# Minibinder variants against a Streptomyces transcriptional repressor

The target is a transcriptional repressor from Streptomyces.

Target sequence: MCRRDRQFRRRLGGRFPPAPLLTGHTANTLLPADRAAGTPTDHLARFFALATGAAYDDISRLWINARHLSRYRPVLRDRVGHQEALWRDRLEDLVREGVERGEFRSDDPHVTTIQILVVIDGLGAHANTATEGRPEVVTRMAVSTAEREPGLERGTLTRRAAALDVSGGS

Starting binder sequence: GEAELERLQQRHDQVLIRVMELWYGVFTSPGDDDFDRRAMAEIAALMREYDVVERLIARAEVEVRRERGE

Computed backbone of the complex, before any changes:
């Protein structure tokens, strides 16, 4: 597809047609309605709560397959690359916003973003090679990296995710 | 045949990309509970379809090899 098709997708990006959903209880607990107005720290905490859960473990299987198949299917490679760029750019914007607001500390938000994505990818790779559930220490390592690299105190993301569940879970 | 295999591979790729798009939407639009619930349900359905299509591709690949004498 040409540049105009990329423009159309960008103008429509992020919006998806509605579809029947699973019960709203689980989604509301993880992604409360007021999260869109929350801080960059709240957004990151919500994201990591999702990324360390069973739903992402299933989804990460497709990520791994997409990267493998991209070596052999050029059209798929281009589309996967576009999606990965959207993720990287959005997460980097979040890190930069957090730095601008004084919530994060990072000398190089681009590098911080890559460090966070690497640990998320590692969670997915492990989930797809293990015959048992992921050891808690592996999950904690990923969360600790996502706290340390943007300068958050240890436990910040876990406490924020738990507070978000209480405030949005009713 | 080969036409069926190509169709299945195209659907397999479409499902992959659609899941990636929906997951990105959940990340970027976290304050819309109706969207998030619908996205996660559609992802679950697409994951089931993905597994079915993979099995159909494996069968179609065997048929194509048989038709070619491989």
């Amino acid at each position: 597809m040409c540049r105009r098709d990329r423009q159309f997708r960008r103008r429509l990006g992020g919006r998806f047609p509605p579809a029947p959903l699973l019960t709203g209880h689980t989604a509301n607990t993880l992604l409360p309605a007021d999260r869109a107005a929350g801080t960059p720290t709240d957004h990151l905490a919500r994201f990591f709560a999702l990324a360390t859960g069973a739903a992402y473990d299933d989804i990460s299987r497709l990520w791994i397959n997409a990267r493998h198949l991209s070596r052999y299917r050029p059209v798929l490679r281009d589309r996967v690359g576009h999606q990965e760029a959207l993720w990287r750019d959005r997460l980097e914007d979040l890190v930069r916003e957090g730095v601008e607001r004084g919530e994060f500390r990072s000398d190089d938000p681009h590098v911080t973003t890559i460090q966070i994505l690497v640990v998320i990818d590692g969670l997915g790779a492990h989930a797809n090679t293990a015959t048992e559930g992921r050891p808690e220490v592996v999950t904690r390592m990923a969360v600790s990296t996502a706290e340390r690299e943007p300068g958050l105190e240890r436990g910040t993301l876990t406490r924020r995710a738990a507070a978000l569940d209480v405030s949005g879970g009713s | 045949g080969e036409a069926e295999l190509e169709r299945l591979q195209q659907r397999h790729d479409q499902v992959l990309i659609r899941v990636m798009e929906l997951w990105y939407g959940v990340f970027t639009s976290p304050g819309d509970d109706d969207f998030d619930r619908r996205a996660m349900a559609e992802i679950a359905a697409l994951m089931r379809e993905y597994d079915v299509v993979e099995r159909l591709i494996a069968r179609a690949e065997v048929e194509v090899r048989r038709e070619r004498g491989e």

All structures and binding effects described here are predicted by computation rather than measured in experiments.

## Helix 2 and the polar side of helix 1

The mutant M47→W, in binder helix 2, comes out behind the starting design in the prediction. Tryptophan keeps methionine's contacts with target D58, I59 and L62 and adds target F16 and P17, but the binder shifts and its D51 loses a salt bridge to target R61. The large ring may fit here only at its neighbours' expense, and the starting sequence remains the working design.

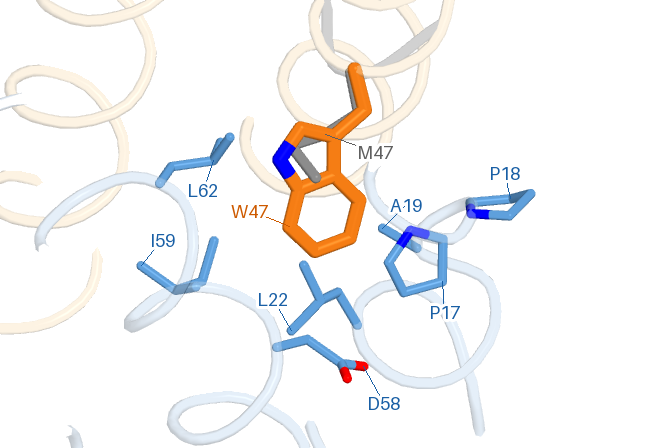
M47→W near target D58, I59 and L62, with the old binder laid onto the new pose, the old side chain in gray, the new one in orange and target residues in blue. Dashes in these pictures mark polar contacts in a single prediction; the text counts only contacts that most of the models share.

E21→D, in helix 1, leaves predicted binding about the same. The shorter acid still forms a salt bridge with target R79 and adds a hydrogen bond to target Q83, while binder H12 gains one to target R73. These additions bring no clear benefit, and E21 stays.

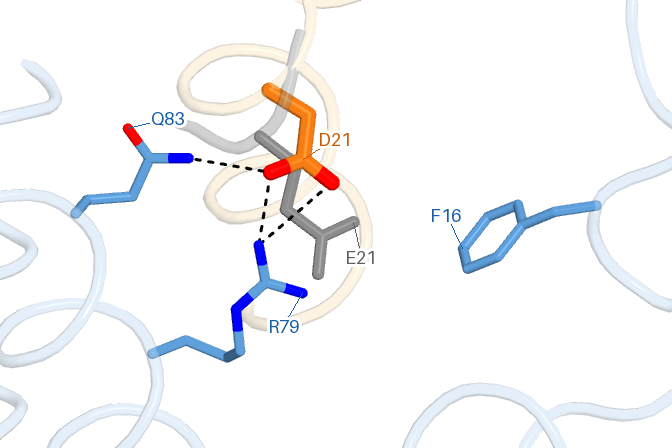
E21→D beside target R79 and Q83.

A39→I, in helix 2, is expected neither to help nor to hurt. Neither side chain holds a steady contact with the target. Elsewhere, binder M47 meets target R61, while binder L16 and W23 lose target L62 and W87, respectively. The mutation is dropped.

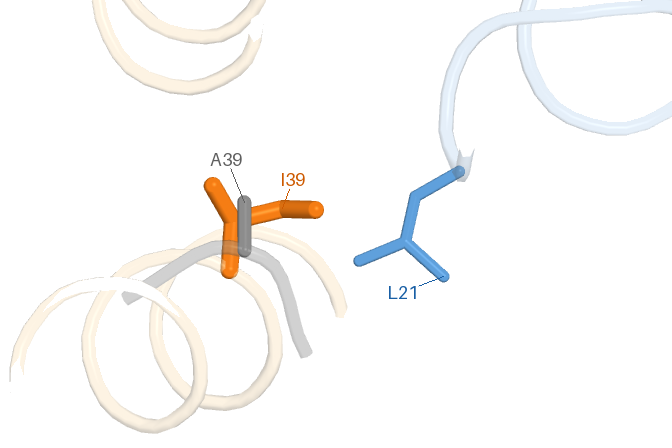
A39→I near target L21, with the old binder overlaid on the new pose.

D13→N, in helix 1, is predicted to strengthen binding. Aspartate forms a salt bridge with target R73 and rests against target L76. Asparagine keeps the leucine contact and hydrogen-bonds to the arginine, as binder H12 now does too. A neutral amide may let this end of the helix settle better, although the H12 bond also appears with E21→D and is unlikely to explain the gain alone. N13 enters the working design.

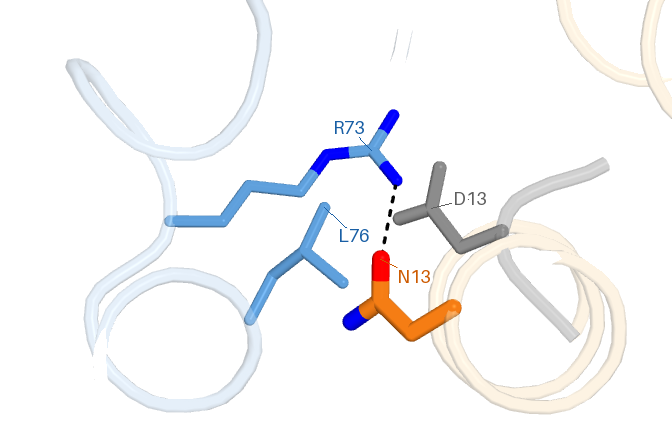
D13→N with target R73 and L76.

## The hydrophobic face and its surroundings

With E49→W, in helix 2, the prediction stays level with the working design. Glutamate only grazes target L12, whereas tryptophan lies against target R11, and binder S29 gains a hydrogen bond to target R46. Packing outside the main site seems to add little, and E49 is retained.

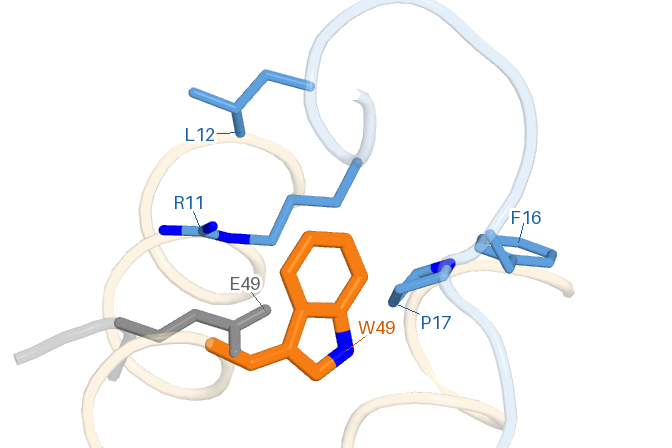
E49→W near target R11, L12, F16 and P17.

The helix 1 mutant M20→L is about as likely to bind as the working design, by the model. Methionine reaches target W63, V80 and Q83, of which the shorter, branched leucine keeps only W63. Binder F27 picks up target L30 and L50, while a backbone hydrogen bond between binder V26 and target R46 disappears. Gains and losses may cancel, and M20 stays.

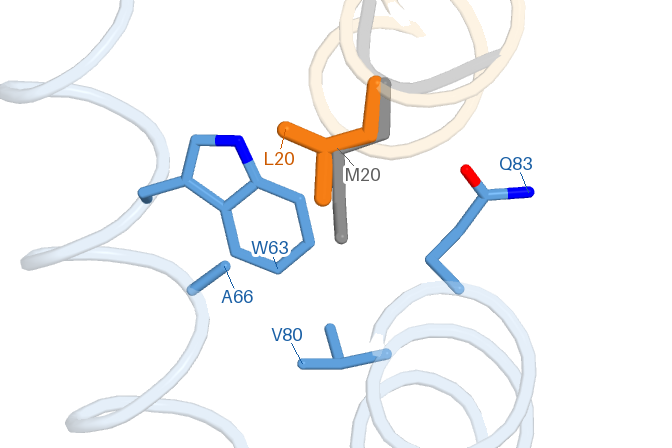
M20→L among target W63, V80 and Q83, with the old binder placed on the new pose.

E21→D, now tested alongside N13, again makes no clear difference to predicted binding. This time aspartate trades the salt bridge with target R79 for a hydrogen bond to target Q83, and binder V26 loses its backbone bond to target R46. The salt bridge appears replaceable, but the working design keeps E21.

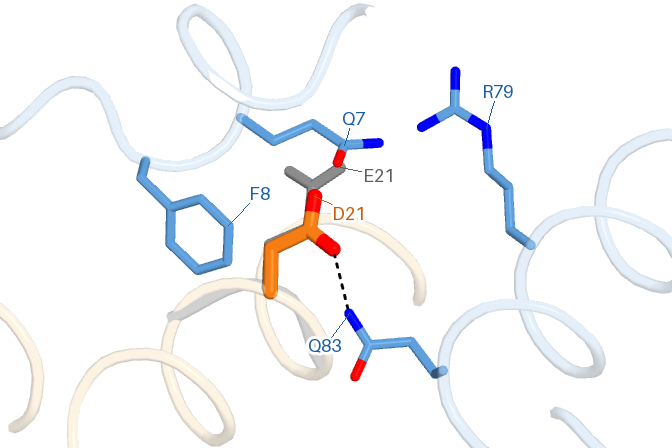
E21→D near target R79 and Q83, with the old binder superimposed on the new pose.

R18→M, in helix 1, has little predicted effect. Arginine has no steady partner on the target, while methionine lies against target F16. This hydrophobic contact falls outside the main site, and the mutation is not carried forward.

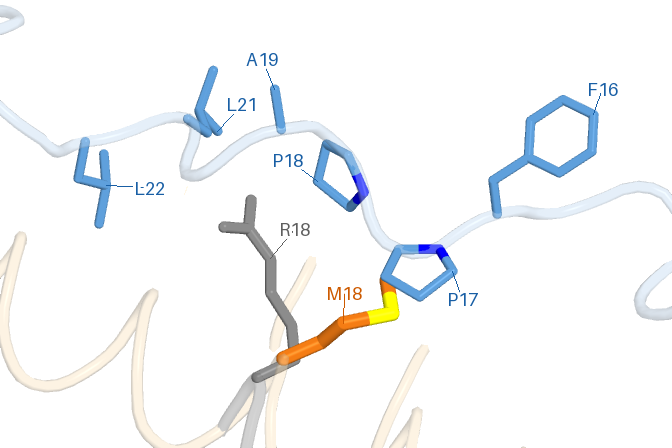
R18→M beside target F16, P17 and L22.

For A41→G, in helix 2, expected binding is essentially unchanged. Neither residue makes a lasting target contact, which fits the outcome. Glycine generally favors a helix less than alanine does, but no penalty is evident here. A41 remains.

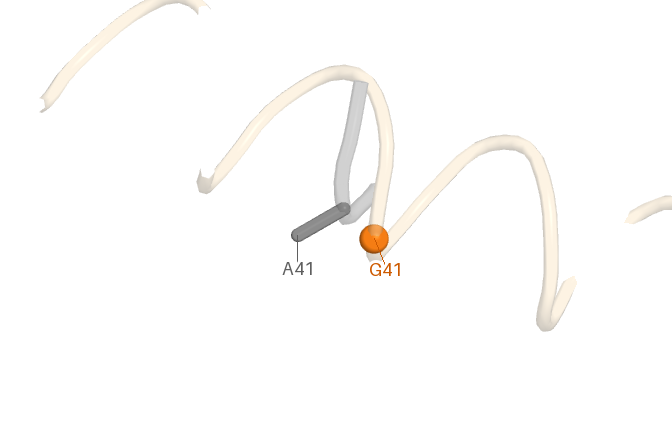
A41→G, with no target residue close enough to be drawn.

Y24→R, in helix 1, comes out about even in the prediction. Like tyrosine, arginine lies against target L86 and W87, and it adds a hydrogen bond to target Q83. Binder I17 also gains target V80, and binder W23 gains target W63. Arginine's long side chain probably substitutes for some of the ring's packing surface. The working design keeps Y24.

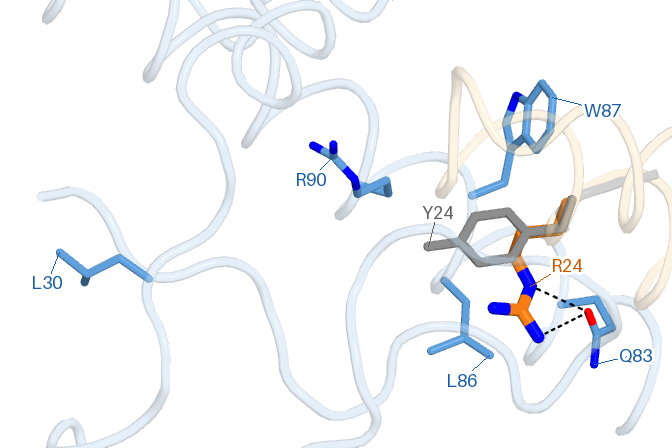
Y24→R with target Q83, L86, W87 and R90.

The helix 2 mutant M47→V is expected to be a stronger binder than the working design. Valine keeps methionine's contacts with target D58 and L62 but gives up target I59. The binder repositions, and its W23 gains contacts with target F47, A51 and W63. A compact residue at position 47 plausibly lets W23 sit deeper in its hydrophobic pocket, a reading consistent with the poorer result for M47→W. V47 joins N13 in the working design.

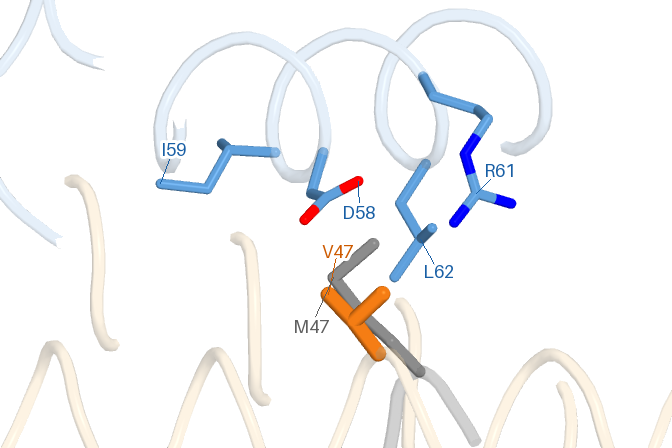
M47→V beside target D58, I59, R61 and L62.

## The binder loop and outlying helix positions

P30→E, in the loop between the helices, is predicted to leave binding much as it is. Proline touches target A37 and H43, whereas glutamate forms a salt bridge with target R90, and binder F27 now leans on target H43. This looks like an even exchange, and P30 stays.

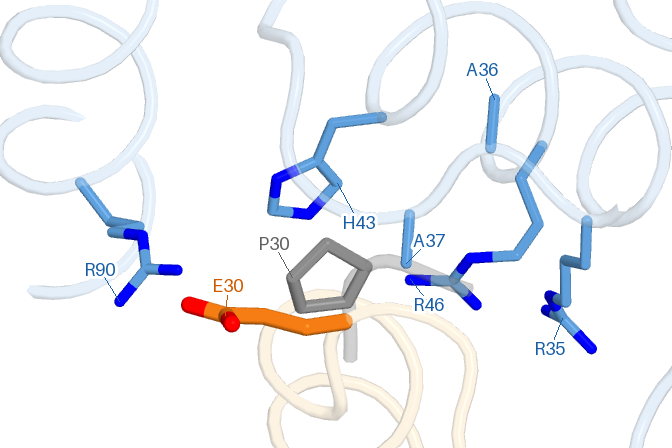
P30→E near target A37, H43 and R90.

By the model, R18→K in helix 1 makes binding neither more nor less likely. Arginine only brushes target L22 in the current working design, and lysine brushes target A19. The charge is conserved and neither residue engages the target much. R18 is kept.

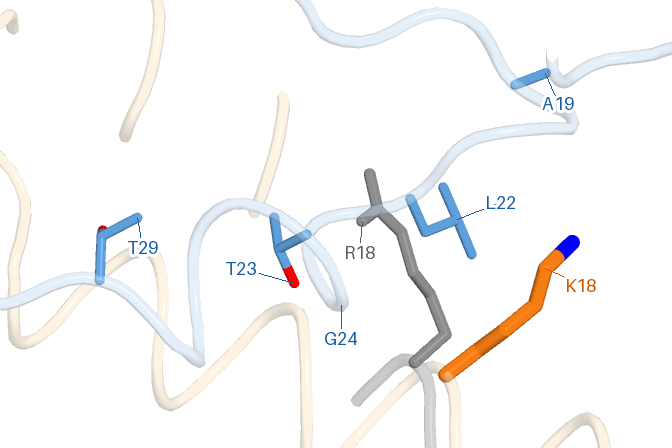
R18→K near target A19 and L22.

R38→H, in helix 2, ends up level in the prediction. Neither arginine nor histidine has a stable target contact, so the change in size and charge probably matters little to the interface. The mutation is set aside.

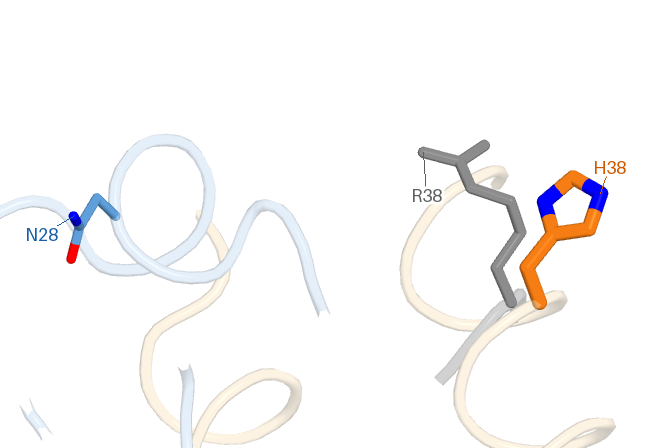
R38→H with target N28.

## The middle of helix 1

M20→Q is expected to bind about as well as the working design. Glutamine keeps target W63 and Q83 but loses target V80. Binder L16 and W23 part from target L76 and W63, respectively, while binder F27 gains a backbone hydrogen bond to target R46. The contacts do not clearly explain why the lost packing costs so little. M20 remains.

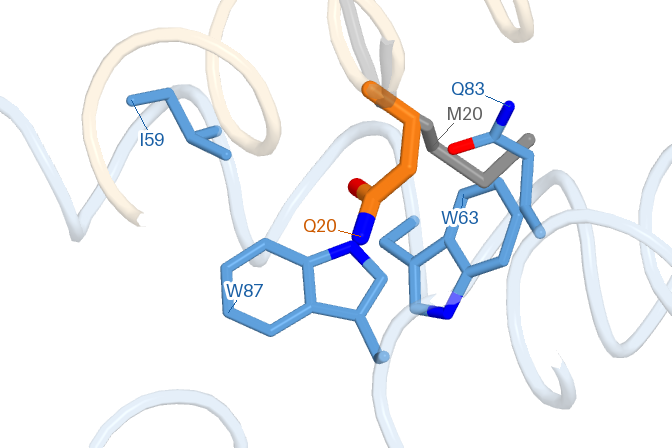
M20→Q among target W63, Q83 and W87, with the old binder overlaid on the new pose.

R18→F brings no clear change in predicted binding. Where arginine skims target L22, phenylalanine settles against both target F16 and L22. However, binder W23 loses target W63 and binder V47 loses target L62, so the peripheral gain may be offset in the core. R18 stays.

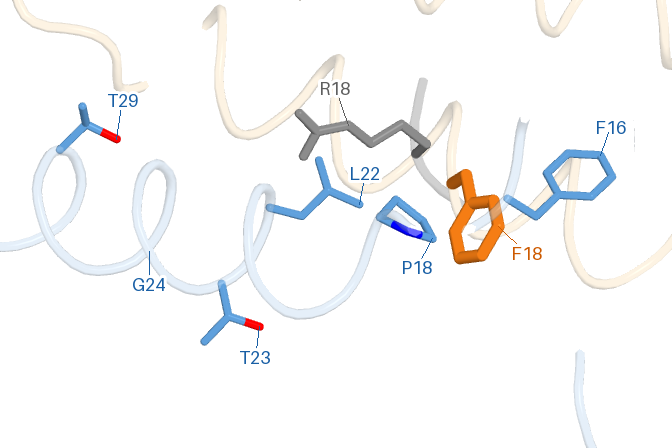
R18→F beside target F16, P18 and L22.

Y24→F comes out neither ahead nor behind in the prediction. Both rings contact target L86, W87 and R90, suggesting that the tyrosine hydroxyl contributes little. Y24 is retained.

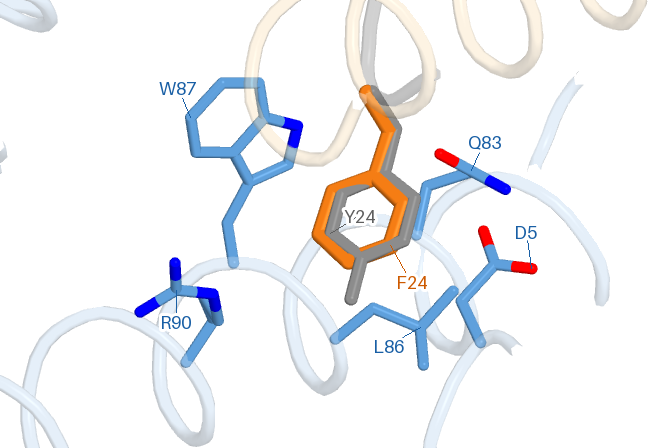
Y24→F with target L86, W87 and R90, with the old binder laid onto the new pose.

## The interface as a whole

The best design in the series carries D13→N + M47→V. It comes out far ahead of the starting design in the prediction, and its interface is modelled with confidence.

Final binder sequence: GEAELERLQQRHNQVLIRVMELWYGVFTSPGDDDFDRRAMAEIAALVREYDVVERLIARAEVEVRRERGE

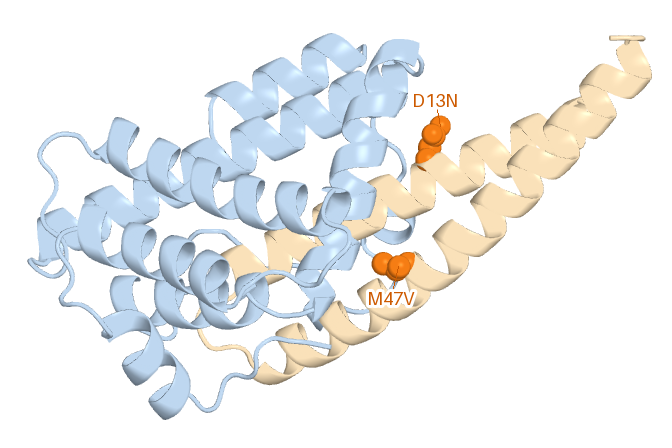
The final complex, with the target in pale blue, the binder in pale orange and the side chains from D13→N + M47→V as orange spheres.

The predictions favor a binder that presents a largely hydrophobic face along helix 1. Binder W23 sits among target F47, L50, A51, Y56, I59, W63 and W87, while binder Y24 and F27 cover the region around target W87 and R90. Binder L16, I17, V19 and M20 extend this face toward target L62, L76 and V80. Of these binder positions, only 20 and 24 are varied, so the roles of the others rest on the modelled contacts. Position 20 accepts methionine, leucine or glutamine, and position 24 accepts tyrosine, phenylalanine or arginine.

The clearest predicted preferences are for a neutral amide over an acid at binder position 13, facing target R73, and for a compact hydrophobic residue at position 47, facing target D58 and L62. Polar contacts border the core: binder E21, D36 and D51 pair with target R79, R46 and R61, respectively, and binder Y50 hydrogen-bonds to target N65. The predictions argue against a residue as bulky as tryptophan at binder position 47. They show no clear reward for extra peripheral packing at binder positions 18 and 49, or for the changes tried at the noncontacting positions 38, 39 and 41.